A tyrosine on one helix of a bacterial antitoxin SocA-like Panacea domain-containing protein is the landmark of this binding site. Its ring offers a broad, flat surface, and our binder, a 115-residue nanobody, gathers several side chains around it. Every structure and every effect on binding here is computed, not measured.

Target: MYTAVDLSKYIVNKCVADGHPISNLQLQKILYYIQVEFLKQGKTAFTDQIEAWQFGPVVPNAYYYFCGFGAMRITEQYDGAAQPLAEDIDSIDNIVQEKSTMNPWQVVADTHRPGGAWESIYRDGEGNHQVIPLAVMRKLG

Starting nanobody: QVQLQESGGGLVQPGGSLRLSCAASGSTSSILAMGWYRQPPGKQREWVATIPIFGNPDYADSVKGRFAISRDNAKNTVYLQMNDLKPEDTAVYYCNAIETGATSWGQGTQVTVSS

The predicted pose of the binder on its target:
């Protein structure tokens, strides 16, 4: 179990070290897919809530932590990053590597799929900024 | 722990204005953003506006151009200036504070827009 901010610091630091810094938009999608993956394993990566926003799922606690970069890539490295457990690190790193190298709009489109968790809550804007429940993510994510 | 207190709600005629305030107290150094949600009668709570500590405020489409969110960091207080109010703006308005590891909510203040 991690906090979303501490996990975000790990992700950002890894991406900078790998030479592929990511934007806040990309970070939010990576956090979402990590949580979905952990839910498939019968656990959670973090307890921070995920909300349905216009451009896909967002973890507001992490989003606002990094929003000073605007749309720019996050190029700083952070102290106090999570130290993923040995049992978690492959799941986290695989998702980070896969999603950080994709076209960000393709990742957004993937989260917008019909019948998916985001669409079921966002409902063409009626659910903007509403929480996506863990049960919905487990079932439809 | 952050405690939030809203004030400034009331009854106003259509086209009128109100200014809501939300004062934060307690462990306020963890606050990353503050914002406003509202719950209209018989509807789900909906997002209105958010102002981060760093960066620009953001607004729901239904209030853009009419509402303005601002903050006074010295007082740990956030304001929502609501102009050109319409009956559909009638709701209980809730302040929230988004923190590094938590989200805190106020108890709400009633805004009624009635002719």
């Amino acid at each position: 179990m991690y906090t979303a901010v501490d996990l975000s610091k790990y992700i950002v630091n890894k991406c900078v070290a790998d030479g592929h810094p990511i934007s806040n938009l990309q970070l939010q999608k990576i956090l979402y897919y990590i949580q979905v993956e952990f839910l498939k394993q019968g656990k959670t990566a973090f307890t921070d809530q995920i909300e349905a926003w216009q451009f896909g799922p967002v973890v507001p606690n992490a989003y606002y932590y990094f929003c000073g970069f605007g749309a720019m890539r996050i190029t700083e490295q952070y102290d106090g990053a999570a130290q993923p457990l040995a049992e978690d690190i492959d799941s986290i790193d695989n998702i980070v590597q896969e999603k950080s190298t994709m076209n960000p709009w393709q990742v957004v489109a993937d989260t917008h799929r019909p019948g998916g968790a985001w669409e079921s809550i966002y409902r063409d804007g009626e659910g903007n900024h509403q929480v996506i429940p863990l049960a919905v993510m487990r079932k439809l994510g | 722990q952050v405690q939030l207190q809203e004030s400034g709600g009331g009854l106003v005629q259509p086209g009128g204005s109100l200014r809501l305030s939300c004062a934060a107290s307690g462990s306020t150094s963890s606050i990353l953003a503050m914002g406003w949600y509202r719950q209209p009668p018989g509807k789900q709570r909906e997002w209105v506006a958010t102002i981060p500590i760093f960066g620009n405020p953001d607004y729901a489409d239904s209030v853009k151009g009419r509402f303005a969110i601002s903050r006074d960091n010295a007082k740990n207080t956030v304001y929502l200036q609501m102009n050109d109010l319409k009956p559909e703006d009638t709701a209980v308005y809730y302040c929230n504070a988004i923190e590094t590891g938590a989200t805190s909510w106020g108890q709400g203040t009633q805004v009624t827009v009635s002719s």

Numbering runs sequentially along each chain, not by an antibody scheme. The landmark is target Y64, contacted by binder L32 and A33 in CDR1, T50 and P52 in CDR2, and I98 in CDR3. The CDR3 backbone hydrogen-bonds to target N61, while framework residues W47 and Q44 meet target H129 and Q130. All changes are to the binder, and each mutant is built on and compared with the current lead, the best design so far.

## Mutant 1: A33→G/T50→W

Binder A33 and T50 both rest against target Y64. With these changes, affinity will probably decrease. The nanobody no longer docks reliably. Removing a methyl group may loosen the fit, or tryptophan may crowd it, but the pair cannot tell us which.

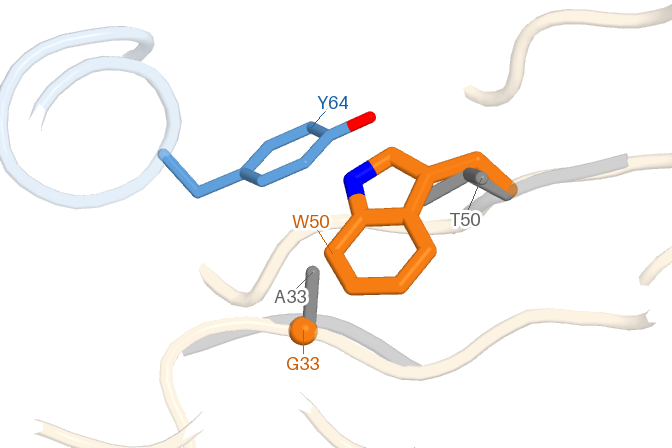
A33→G/T50→W overlaid on the earlier pose beside target Y64, with old side chains gray, new ones orange and target residues blue. Each close-up shows one of several predicted models, with close polar atoms joined by dashes; the text counts only contacts that most of the models share.

## Mutant 2: A102→Y

Binder A102, in CDR3, hydrogen-bonds through its backbone to target N61. Here tyrosine is predicted to raise binding, and it joins the current lead. The same bond persists and the ring gains no clear partner, so the contacts do not explain the improvement.

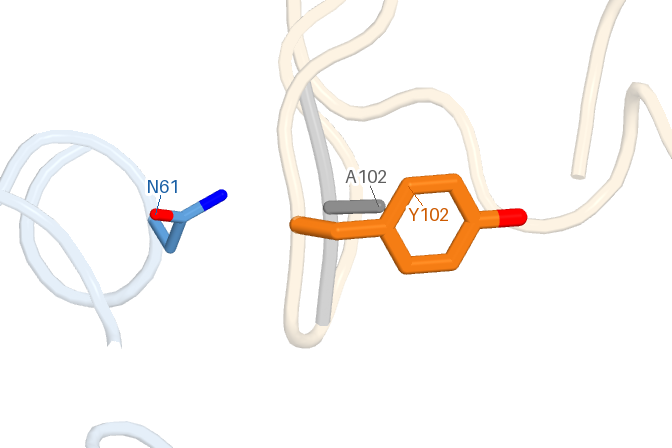
A102→Y near target N61.

## Mutant 3: F54→K/Y102→L

Binder F54, in CDR2, grazes target C67, while Y102 bonds to target N61. Predicted engagement is greatly reduced relative to the current lead. No dependable binding arrangement emerges. Two aromatic rings go at once, so neither change can take the blame alone.

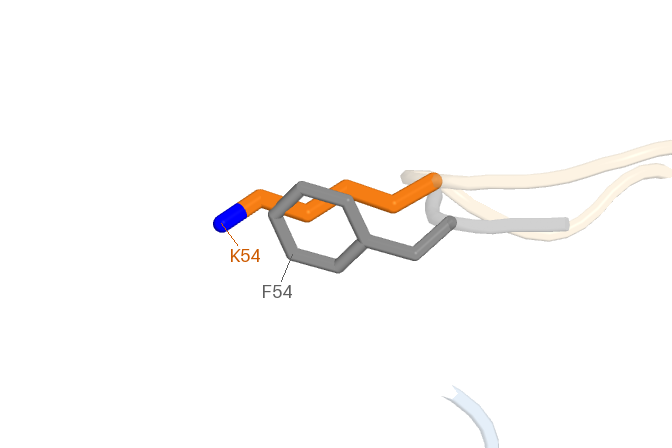
F54→K overlaid on the earlier pose, with no target residue close enough to draw.

## Mutant 4: F54→Y

This change adds a hydroxyl to the ring that brushes target C67. Affinity is likely to fall. The binder's placement becomes uncertain, perhaps because this edge of the site accommodates a polar group poorly.

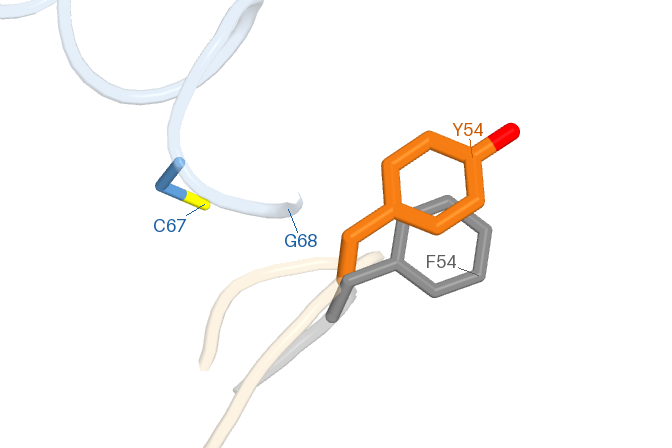
F54→Y near target C67 and G68.

## Mutant 5: A33→V

Binder A33 sets its lone methyl group against target Y64. Here valine is expected to lower binding sharply. The complex has no well-defined geometry, suggesting too little room for a branched side chain beside the ring.

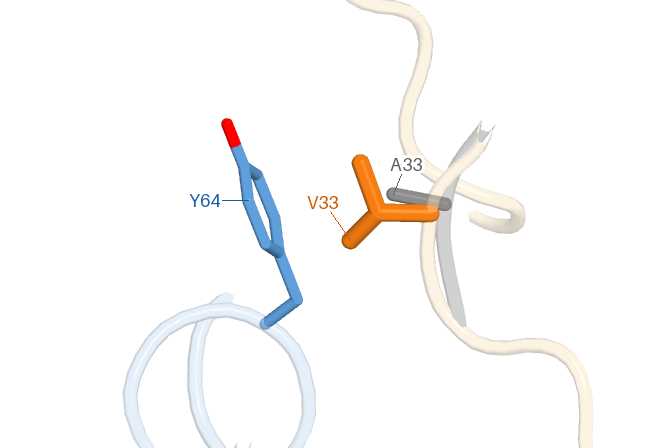
A33→V overlaid on the earlier pose beside target Y64.

## Mutant 6: F54→S/E99→T

Binder F54 lightly contacts target C67, and the backbone of E99 bonds to target N61. Computed engagement is weaker than the current lead's. S54 skims target C67 and G68, and T99 keeps the backbone bond. With contacts so similar, the cause remains unclear.

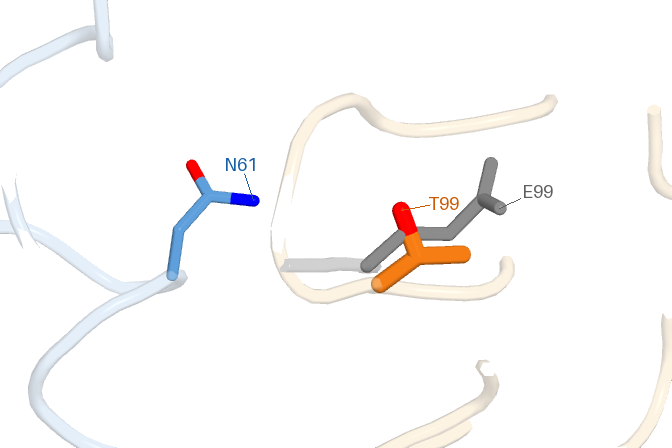
E99→T near target N61.

## Mutant 7: Y102→H/T103→S

Binder Y102 makes its backbone bond to target N61, which T103 only brushes. After these changes, affinity will probably drop steeply. Docking becomes unreliable. Both replacements look conservative, but either might alter how CDR3 presents its backbone.

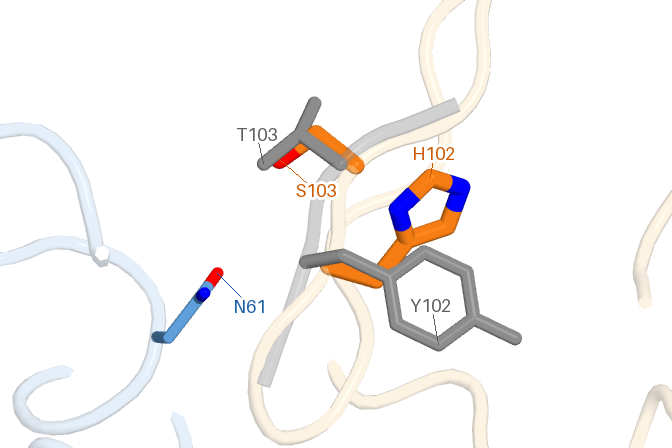
Y102→H/T103→S near target N61.

## Mutant 8: L32→P/T50→W

Binder L32 lies across target Y64 and Y65, and T50 adjoins Y64. Here the pair is predicted to weaken binding greatly. The nanobody finds no settled position. Proline may distort CDR1, and tryptophan may again be too bulky, though neither is tested alone.

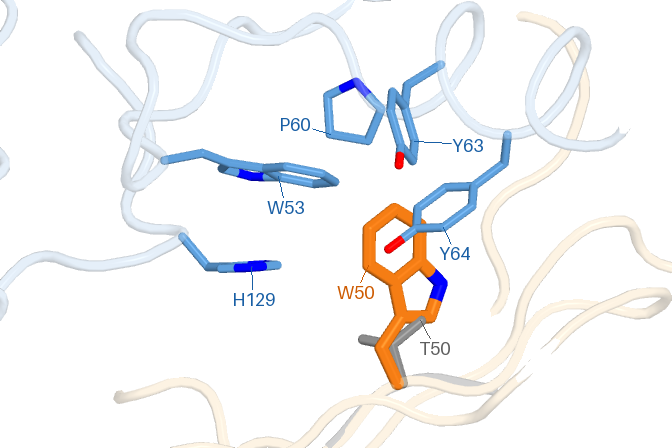
T50→W overlaid on the earlier pose among target W53, P60, Y63, Y64 and H129.

## Mutant 9: F54→T/T100→P

Binder F54 skirts target C67, and in the current lead T100 leans on target Y65. Modelled engagement is far poorer. No trustworthy complex forms. Proline could strain the loop between two residues that bond to target N61, but losing the ring at 54 may also contribute.

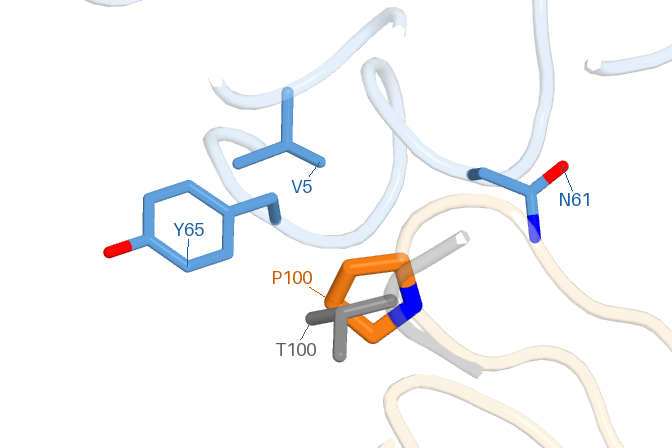
T100→P overlaid on the earlier pose near target V5, N61 and Y65.

## Mutant 10: T50→M

Binder T50 tucks its short side chain against target Y64. With methionine, affinity will probably decrease substantially. The docking is again uncertain. Together with the tryptophan mutants, this suggests that the space suits threonine's compact shape better than a larger hydrophobic group.

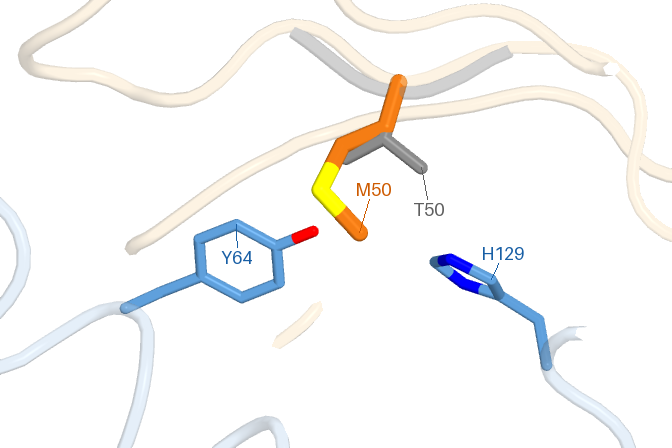
T50→M overlaid on the earlier pose near target Y64 and H129.

## Mutant 11: I98→Y/G101→Y

Binder I98 contacts target P60, N61 and Y64, while G101 only grazes target D48 and N61. Here the pair is predicted to raise binding greatly, and both changes enter the current lead.

Y98 still lies against target P60 and Y64 and adds a hydrogen bond to E51. Y101 rests on target T3 and D6 and hydrogen-bonds to D6. Elsewhere, binder T103 gains a hydrogen bond to target N61, and F54 settles against target G68. Tyrosine plausibly suits both spots because its ring covers surface while its hydroxyl can reach an acidic side chain. We cannot divide the credit between the two.

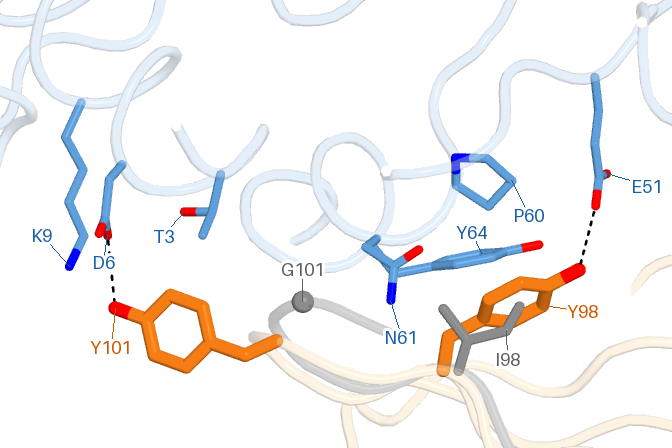
I98→Y/G101→Y among target T3, D6, K9, E51, P60, N61 and Y64.

## Mutant 12: T103→S

Binder T103 now hydrogen-bonds to target N61. Predicted engagement with serine is far below the current lead's. S103 makes only glancing contact with N61, binder F54 leaves target G68, and binder Q44 switches its hydrogen bond from target Q130 to R123. Serine retains a hydroxyl, so threonine's methyl group may be what orients it for bonding.

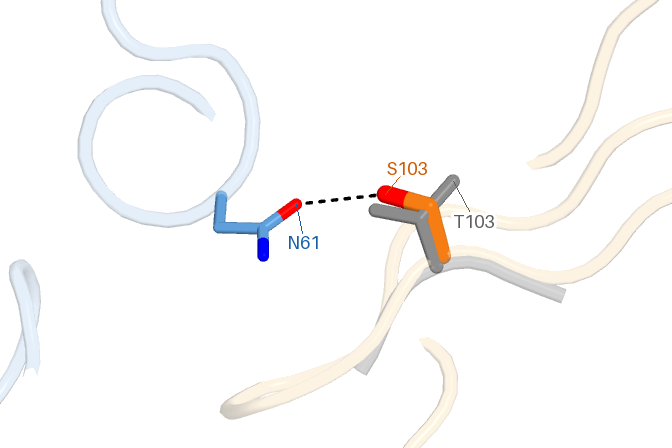
T103→S near target N61.

## Mutant 13: P52→N

Binder P52 presses its ring against target Y64. With asparagine, affinity will probably fall sharply. The binder has no convincing placement. Proline likely supplies both a nonpolar face for the aromatic ring and stiffness for CDR2, which a flexible, polar residue would not.

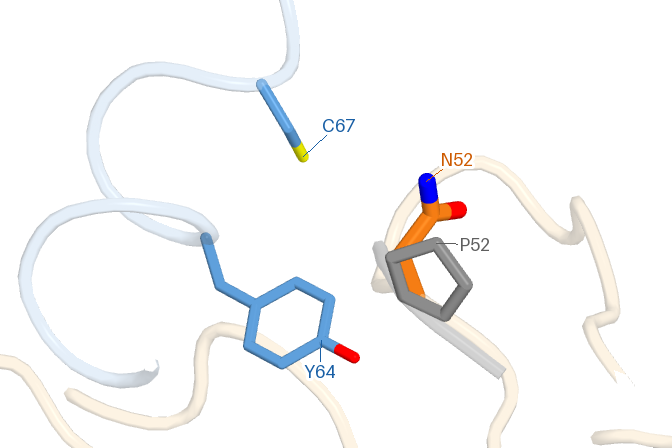
P52→N overlaid on the earlier pose near target Y64 and C67.

## Mutant 14: N56→I

Binder N56, in CDR2, has no persistent contact with the target. Here isoleucine is expected to strengthen binding, and it is carried into the current lead. I56 has no lasting target partner either, and binder F54 loses its packing on target G68. The contacts leave this gain unexplained.

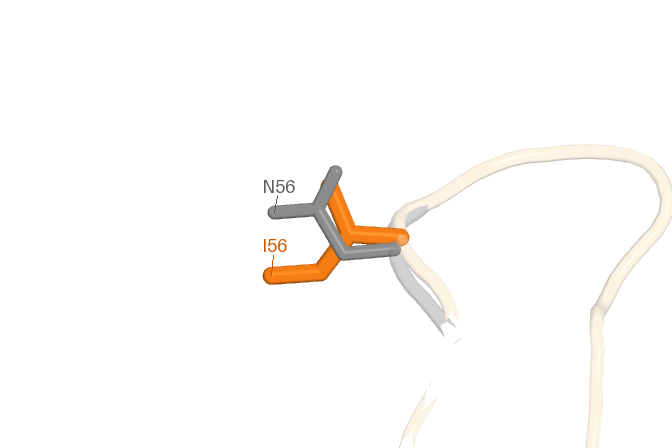
N56→I, with no target residue close enough to draw.

## Mutant 15: Y102→P

Binder Y102 holds target N61 through a backbone hydrogen bond. Computed engagement is greatly reduced relative to the current lead. No reliable complex appears. Proline lacks a backbone NH and restricts the chain, so it may disrupt that bond, besides removing the favored ring.

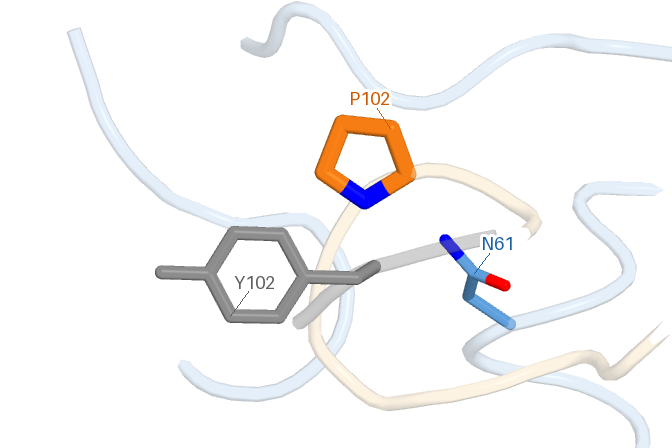
Y102→P near target N61.

## Mutant 16: T50→G/T103→I

Binder T50 sits against target Y64, and T103 bonds to target N61. With these changes, affinity will probably decline steeply. G50 loses steady contact with the target, and I103, lacking a hydroxyl, rests on target Q49 instead. A new hydrogen bond from binder Y37 to the backbone of target H129 apparently cannot compensate. Either loss could be responsible.

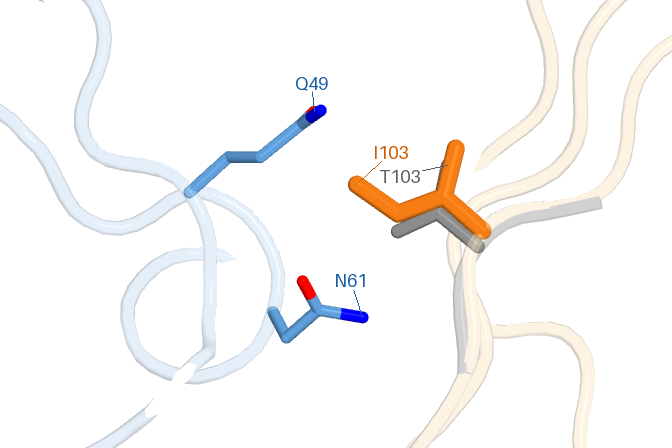
T50→G/T103→I, showing position 103 near target Q49 and N61.

## What this target wants

The best design is mutant 14, carrying N56→I/I98→Y/G101→Y/A102→Y. Its interface is modelled with confidence, and it is predicted to bind far better than the starting nanobody.

Final nanobody: QVQLQESGGGLVQPGGSLRLSCAASGSTSSILAMGWYRQPPGKQREWVATIPIFGIPDYADSVKGRFAISRDNAKNTVYLQMNDLKPEDTAVYYCNAYETYYTSWGQGTQVTVSS

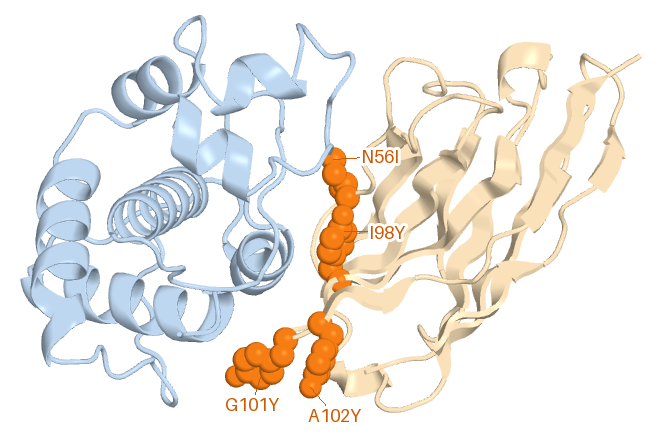
The final complex, with the target pale blue, the binder pale orange and side chains that differ from the start as orange spheres.

Around target Y64, the predictions favor a close fit from binder L32, A33, T50 and P52. Keep alanine at 33, threonine at 50 and proline at 52, and avoid extra bulk at 33 and 50. Binder Q44, R45 and W47 contact target H129 and Q130, but their preferences are untested.

In CDR3, the predictions favor tyrosines at 98 and 101, tested only together, that reach target E51 and D6. Target N61 is best served by backbone bonds from binder 99 and 102 and by threonine at 103, where even serine falls short. Tyrosine at 102, phenylalanine at 54 and isoleucine at 56 are also preferred, although contacts say little about why. Avoid proline at 102, and treat it warily at 32 and 100, where it fares poorly in paired changes.